# A nanobody against a dTTP/UTP pyrophosphatase

## The starting interface

The starting design is a 113-residue nanobody that sits against a mostly helical patch of a dTTP/UTP pyrophosphatase from Bacillota.

Target sequence: MTDNIKTNSKTADVILASASPRRRELLEQIGVKFRICVSDADESCDIKKPDELVRFLSEKKAESVFTENPESIVIAADTVVYLEGEGIMGKPKDDADAYRMISKLSGKVNEVYTGVTVADKDGKETFAVKTEVHFKKLSEEEIREYVSSGECSDKAGAYAIQGRACVFIEKIVGDYFNVVGLPLSPLYDILKKKGVPFWASTI

Starting nanobody: QVQLQESGGGLVQAGGSLRLSCAASGNNFSEGMSGWYRQAPGKEREFVAAILPDGYTFYADSVKGRFTISRDNAKNTVYLQMNSLKPEDTAVYYCASDLFDYWGQGTQVTVSS

Co-folded model of the target and the binder:
Amino acid sequence: MTDNIKTNSKTADVILASASPRRRELLEQIGVKFRICVSDADESCDIKKPDELVRFLSEKKAESVFTENPESIVIAADTVVYLEGEGIMGKPKDDADAYRMISKLSGKVNEVYTGVTVADKDGKETFAVKTEVHFKKLSEEEIREYVSSGECSDKAGAYAIQGRACVFIEKIVGDYFNVVGLPLSPLYDILKKKGVPFWASTI
Amino acid sequence: QVQLQESGGGLVQAGGSLRLSCAASGNNFSEGMSGWYRQAPGKEREFVAAILPDGYTFYADSVKGRFTISRDNAKNTVYLQMNSLKPEDTAVYYCASDLFDYWGQGTQVTVSS
Repeated sequence: MTDNIKTNSKTADVILASASPRRRELLEQIGVKFRICVSDADESCDIKKPDELVRFLSEKKAESVFTENPESIVIAADTVVYLEGEGIMGKPKDDADAYRMISKLSGKVNEVYTGVTVADKDGKETFAVKTEVHFKKLSEEEIREYVSSGECSDKAGAYAIQGRACVFIEKIVGDYFNVVGLPLSPLYDILKKKGVPFWASTI
Repeated sequence: QVQLQESGGGLVQAGGSLRLSCAASGNNFSEGMSGWYRQAPGKEREFVAAILPDGYTFYADSVKGRFTISRDNAKNTVYLQMNSLKPEDTAVYYCASDLFDYWGQGTQVTVSS
């Protein structure tokens, strides 16, 4: 392999192919300069294995944005919640569905999978990360109050670990940032190899 | 096992009313969330209404104000009172219980214009 270590970084055109505010905040946290271009790729598919699904969707999103931005480094991601016996849990369709999802998660271990694809002129690199999230047993009143908070919408599995649901989570086994939606540690390794600056010395 | 039996469907003129019933055996509606979904031909099943053990209710926006879900724990039965029916309410209505793990066979509701 040719050594890609850069000693003098240039202004890389980094694109986050995601509308997720949580992913934007995470990428900002590590000091990467980027712009947002949201993929319009069709996300429908029949993949049932969560690892395979998030890899596939992250690749599809990255390719869609990269096609229009061939000089850029494109970061795409996809996150699902998986619960044994229930399968992949998407975003709740309404408050009753949110109540159902949280009730199913209560007292159980779910698995959060995030797939990440980084695409550039040299090709694409895709990985997936799994993290266990251990829920305490919740009362019906706790679940109803959480659902009524409005936090559940637009979240896989109807919960956000960064939000009020943090008090329902006994522990995690894995990467916290993966649960939020972007596993920063392995992503950092990829971006570093590509010469993306972090914590830029001028800013 | 849990068995759910819907009844009360039928043909009704627009603006009319129907009351659906769902009787359960093998479970207790007072123990978990139960509700109603509907499915028109060629469409995905959609949420209609749900009721919690403590009496709290959820409604789809399309039926709010027209439909009322209730339950009778003594009869182990959940009801859906449907008023001001519209042609777009035409569907097979399914009862679900126990956090929607169990489903009935459905009852047809047809609203003529």

Residues are numbered sequentially along each chain, not by an antibody scheme. All structures and binding outcomes here come from computation, not measurement.

The binder's Met33 (CDR1), Phe47 (framework) and Phe58 (CDR2) gather around the target's Ala96. The rest of CDR2 faces the target's Tyr99, Glu140 and Arg144, while CDR3 reaches its Arg100, Ser103 and Lys104. Each mutant is built on, and compared with, the best design so far, called the template.

## Across the three loops

Q: What does the CDR2 swap F58K do?

A: It is predicted to impair binding. The binder's Phe58 packs against the target's Asp95, Ala96 and Tyr99, whereas lysine keeps only Asp95, forming a salt bridge. The binder's Tyr37 also gains a hydrogen bond to the target's Asp94, but these polar gains apparently cannot replace the lost packing.

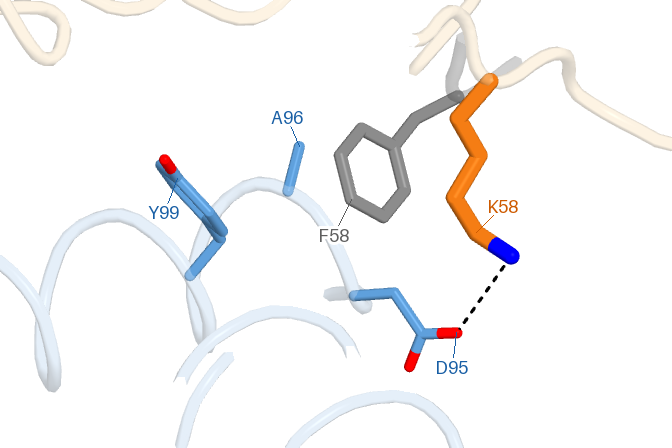
F58K beside the target's Asp95, Ala96 and Tyr99, with the old side chain gray, the new one orange and target residues blue. Dashes in these pictures mark polar contacts in a single prediction; the text follows the consensus of the predictions, so the two can differ.

Q: How do M33R, F58K and L99F fare together?

A: Predicted affinity is far lower, and the mutant cannot be placed reliably. The binder's Met33 and Leu99 both pack against the target's Tyr99 and Arg100 in the template. Added charge and bulk may disrupt that fit, though no single swap can be blamed.

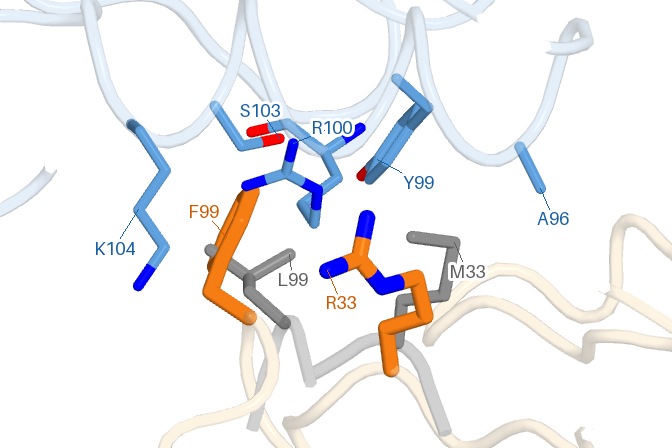
L99F and M33R, laid onto the earlier pose, with the target's Ala96, Tyr99, Arg100, Ser103 and Lys104.

Q: What follows from F100T in CDR3?

A: The mutant is predicted to bind better and becomes the template. Both phenylalanine and threonine pack against the target's Arg100. A smaller, more polar side chain may sit more easily there, but the contacts do not explain the gain.

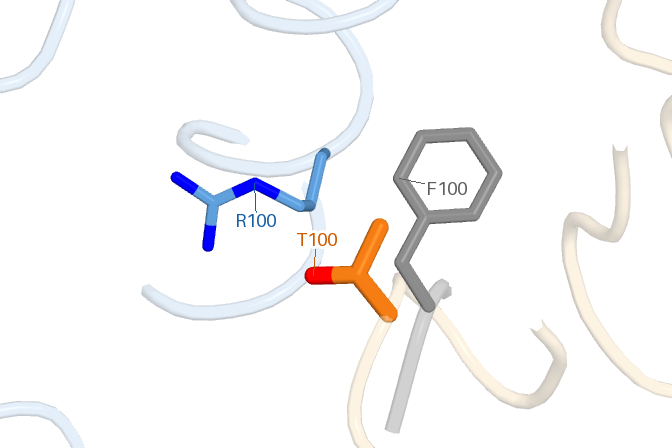
F100T beside the target's Arg100.

## CDR2

Q: What happens with L52A, D54F and F58G combined?

A: The combination is predicted to be strongly deleterious, and no dependable pose emerges. It strips two side chains that pack on the target's Tyr99 and removes the acid pairing with its Arg144. The losses plausibly compound.

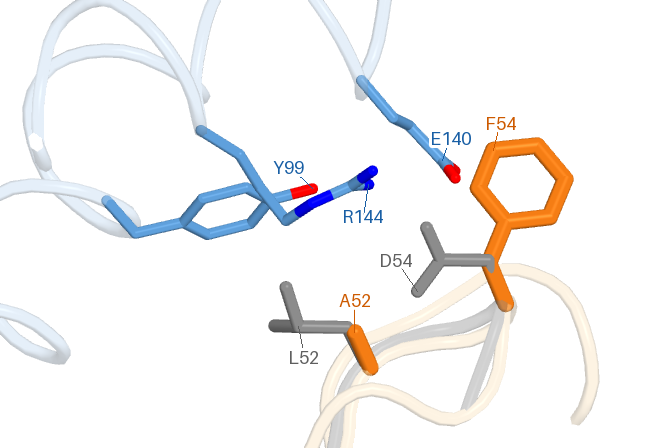
D54F and L52A, laid onto the earlier pose, with the target's Tyr99, Glu140 and Arg144.

Q: How does F58M compare?

A: The swap is predicted to be neutral, so the template stays. Methionine loses the target's Tyr99 but still covers Asp95 and Ala96, suggesting that a flexible nonpolar chain can stand in for the ring.

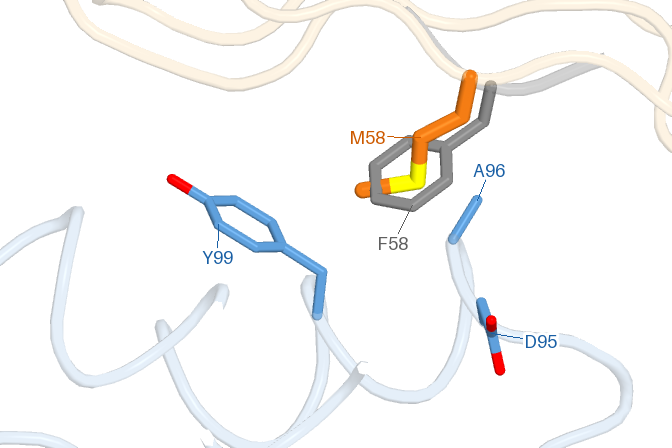
F58M with the target's Asp95, Ala96 and Tyr99.

Q: What is the effect of L52I?

A: Predicted affinity is higher, and the swap is carried forward. Leucine packs on the target's Tyr99 and Arg144, isoleucine on Tyr99 alone. Branching nearer the backbone might steady the loop, but the contacts offer no explanation.

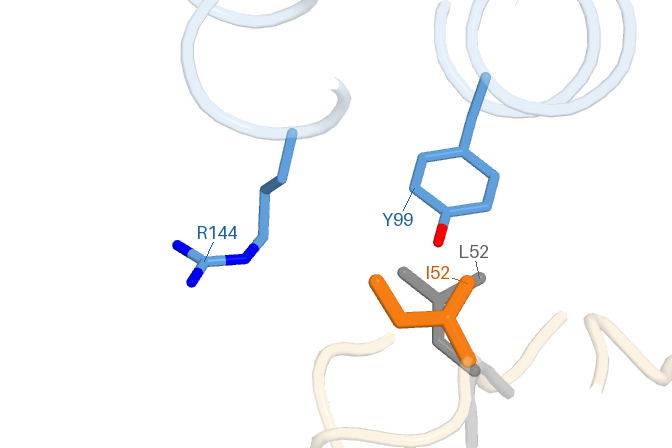
L52I with the target's Tyr99 and Arg144.

Q: What does F58H do?

A: It is predicted to impair binding severely, leaving the nanobody's position uncertain. Histidine's smaller, more polar ring may be a poor substitute for phenylalanine against the target's Asp95, Ala96 and Tyr99.

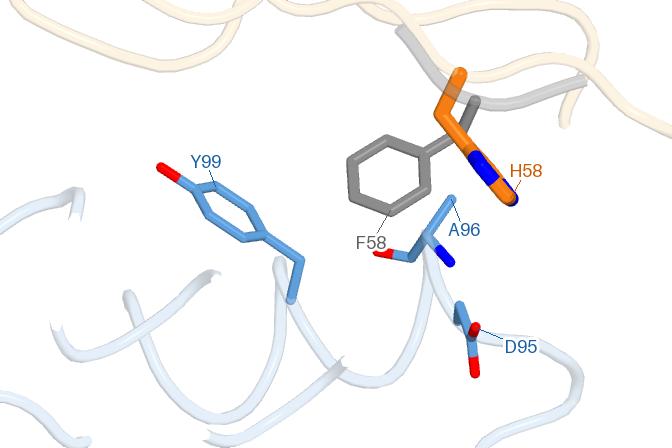
F58H with the target's Asp95, Ala96 and Tyr99.

## CDR3

Q: How does L99E fare?

A: The mutant is predicted to bind much worse. The binder's Leu99 lies against the target's Arg100, Ser103 and Lys104, while glutamate keeps only Arg100. The binder's Thr100 also loses Arg100, and its Asp101 loses both a salt bridge to the target's Lys104 and a like-charge approach to Glu86. Despite the positive charges nearby, this spot seems to need nonpolar packing along the arginine and lysine stems.

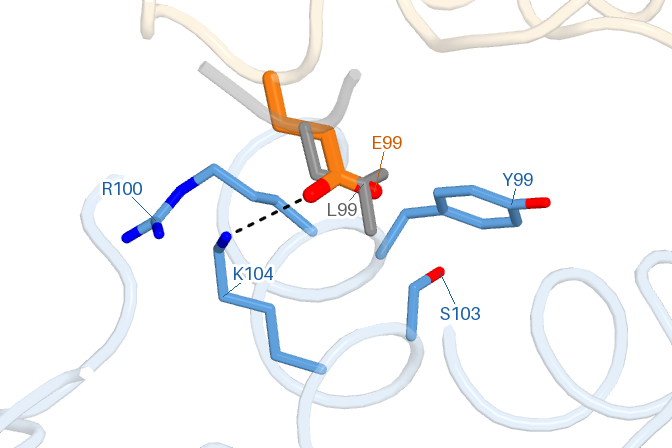
L99E with the target's Tyr99, Arg100, Ser103 and Lys104.

Q: What about D98N?

A: Predicted affinity is essentially unchanged, and the swap is not kept. Aspartate and asparagine both just graze the target's Lys104, so the charge seems to matter little.

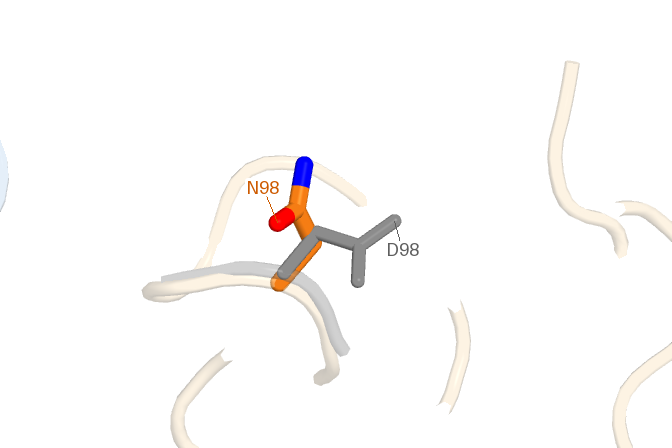
D98N, with no target residue close enough to draw.

## CDR2 and its neighbors

Q: What do P53W, D54E and Y56E do together?

A: They are predicted to be highly deleterious, with no trustworthy pose. In the template, the binder's Pro53 and Asp54 meet the target's Glu140, while Asp54 and Tyr56 engage its Arg144. Replacing a rigid proline with bulk and adding negative charge near Glu140 could each contribute.

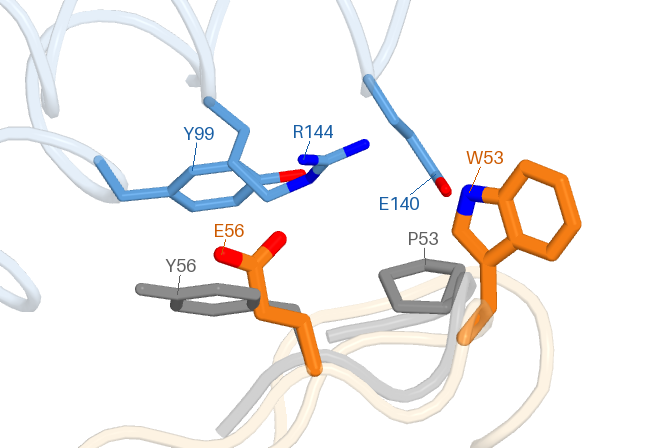
P53W and Y56E, laid onto the earlier pose, with the target's Tyr99, Glu140 and Arg144.

Q: How does F58L compare?

A: The mutant is predicted to bind worse. Leucine retains the target's Ala96 but loses Asp95 and Tyr99. Being nonpolar is apparently not enough without the reach of phenylalanine or methionine.

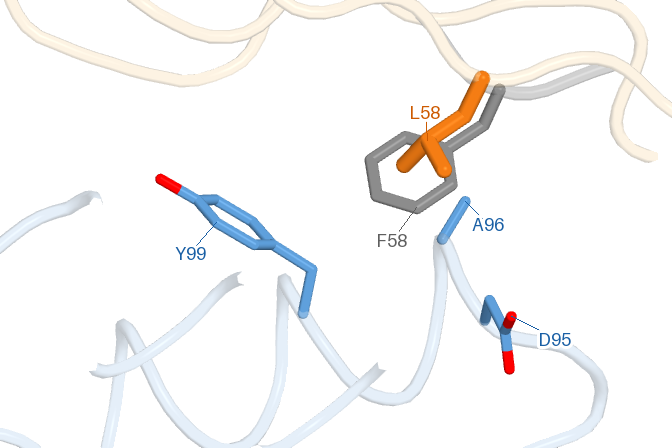
F58L with the target's Asp95, Ala96 and Tyr99.

Q: What does S34T change in CDR1?

A: It is predicted to be neutral, and the template stands. Neither side chain makes lasting contact with the target, which probably explains why the extra methyl group matters so little.

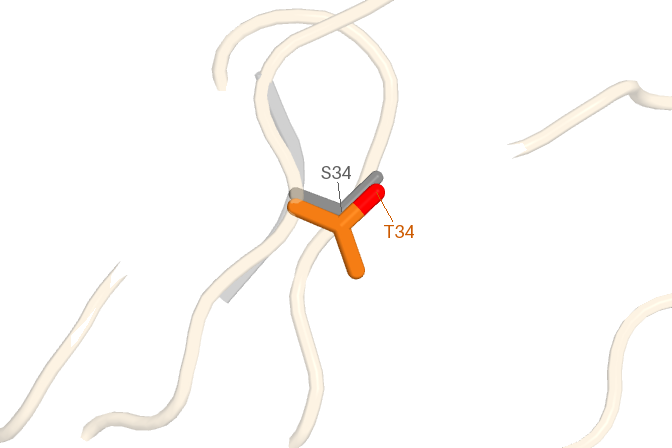
S34T, with no target residue near enough to draw.

## Swaps around the binding face

Q: How do F29V, D54S and D98N fare together?

A: They are predicted to improve binding, and all three enter the template. The binder's Asp54 forms a salt bridge with the target's Arg144 but sits close to its negatively charged Glu140. Serine gives up the bridge, keeps a backbone hydrogen bond to Glu140 and adds another hydrogen bond to it. The binder's Ile52 gains packing on Glu140, while its Met33 loosens from the target's Tyr99.

Binder position 29 has no steady target contact before or after, and position 98 still only brushes the target's Lys104. Since D98N alone is predicted to be neutral, relief of repulsion by D54S is a plausible cause, though that swap is never tested alone.

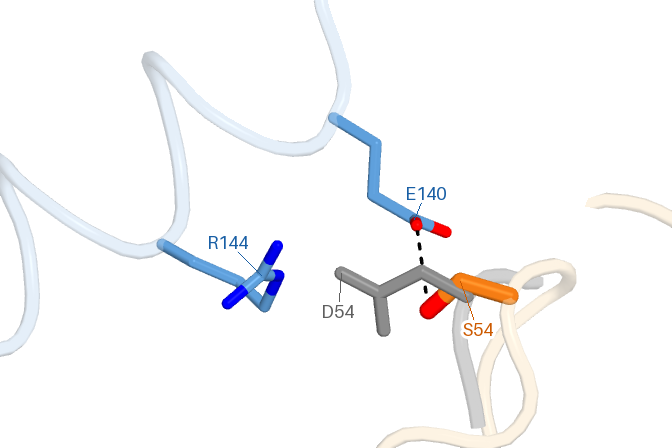
D54S with the target's Glu140 and Arg144.

Q: What comes of M33V, F58M and T100W?

A: Predicted affinity is much lower, and the pose becomes unreliable. F58M alone is tolerated in an earlier template, so suspicion falls on tryptophan crowding the target's Arg100, valine withdrawing from light contacts with its Ala96, Tyr99 and Arg100, or the combination.

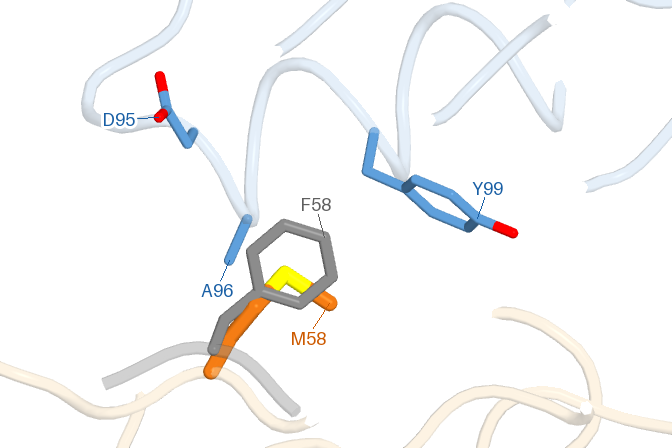
F58M with the target's Asp95, Ala96 and Tyr99.

Q: What does F58Y do?

A: The mutant is predicted to bind about as well as the template, which keeps phenylalanine. Tyrosine preserves packing on the target's Asp95, Ala96 and Tyr99, and its hydroxyl brings no evident benefit.

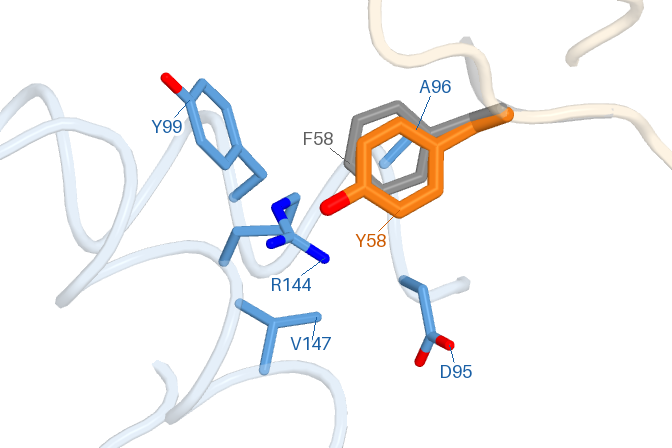
F58Y with the target's Asp95, Ala96, Tyr99, Arg144 and Val147.

Q: What is the effect of N98Y?

A: It is predicted to impair binding greatly. Asparagine only skims the target's Lys104, whereas tyrosine packs on its Arg100. The binder's Met33 regains the target's Tyr99, but the binder's Leu99 loses Arg100, Ser103 and Lys104. The large ring seems to displace a more valuable neighbor.

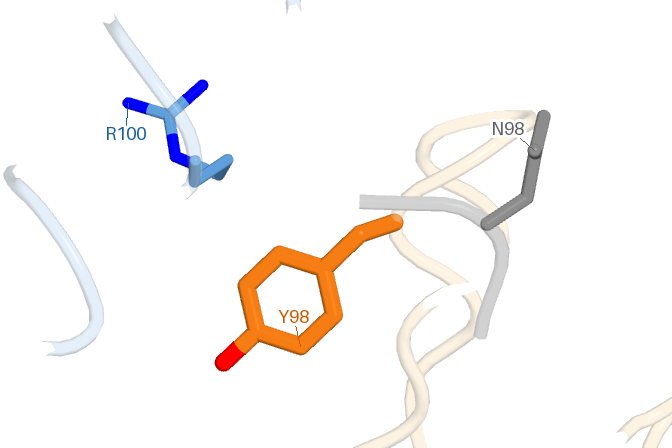
N98Y beside the target's Arg100.

## What the target wants

The best design carries F29V, L52I, D54S, D98N and F100T. It has a confidently modelled interface and is predicted to bind far better than the start.

Final nanobody: QVQLQESGGGLVQAGGSLRLSCAASGNNVSEGMSGWYRQAPGKEREFVAAIIPSGYTFYADSVKGRFTISRDNAKNTVYLQMNSLKPEDTAVYYCASNLTDYWGQGTQVTVSS

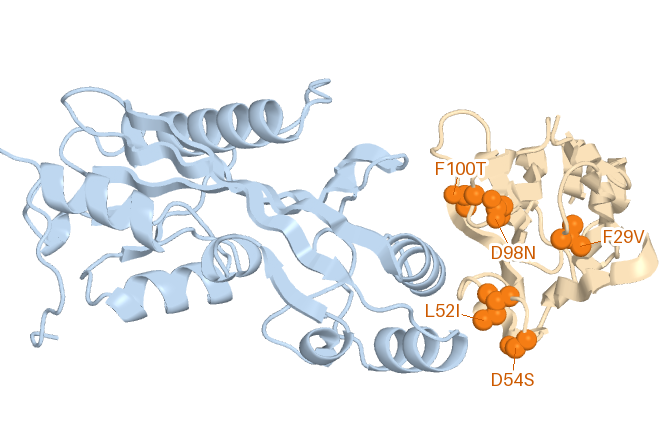
The whole final complex, with the target pale blue, the binder pale orange and side chains that differ from the start as orange spheres.

The predictions favor broad packing over the target's Asp95 and Ala96 from binder position 58: phenylalanine, tyrosine or methionine, rather than lysine, histidine or leucine. The binder's Phe47, never varied, covers the target's Asp94 and Ala96.

Around the target's Tyr99, Glu140 and Arg144, they favor isoleucine at binder position 52 and, less certainly, a small neutral hydrogen-bonding residue at 54, with the binder's Tyr56 resting on Arg144.

Along the target's Arg100, Ser103 and Lys104, they favor leucine at binder position 99 and compact threonine at 100, with the binder's Asp101 pairing with Lys104. Avoid an acid at binder position 99, a large ring at 98, and trading established packing for charge alone.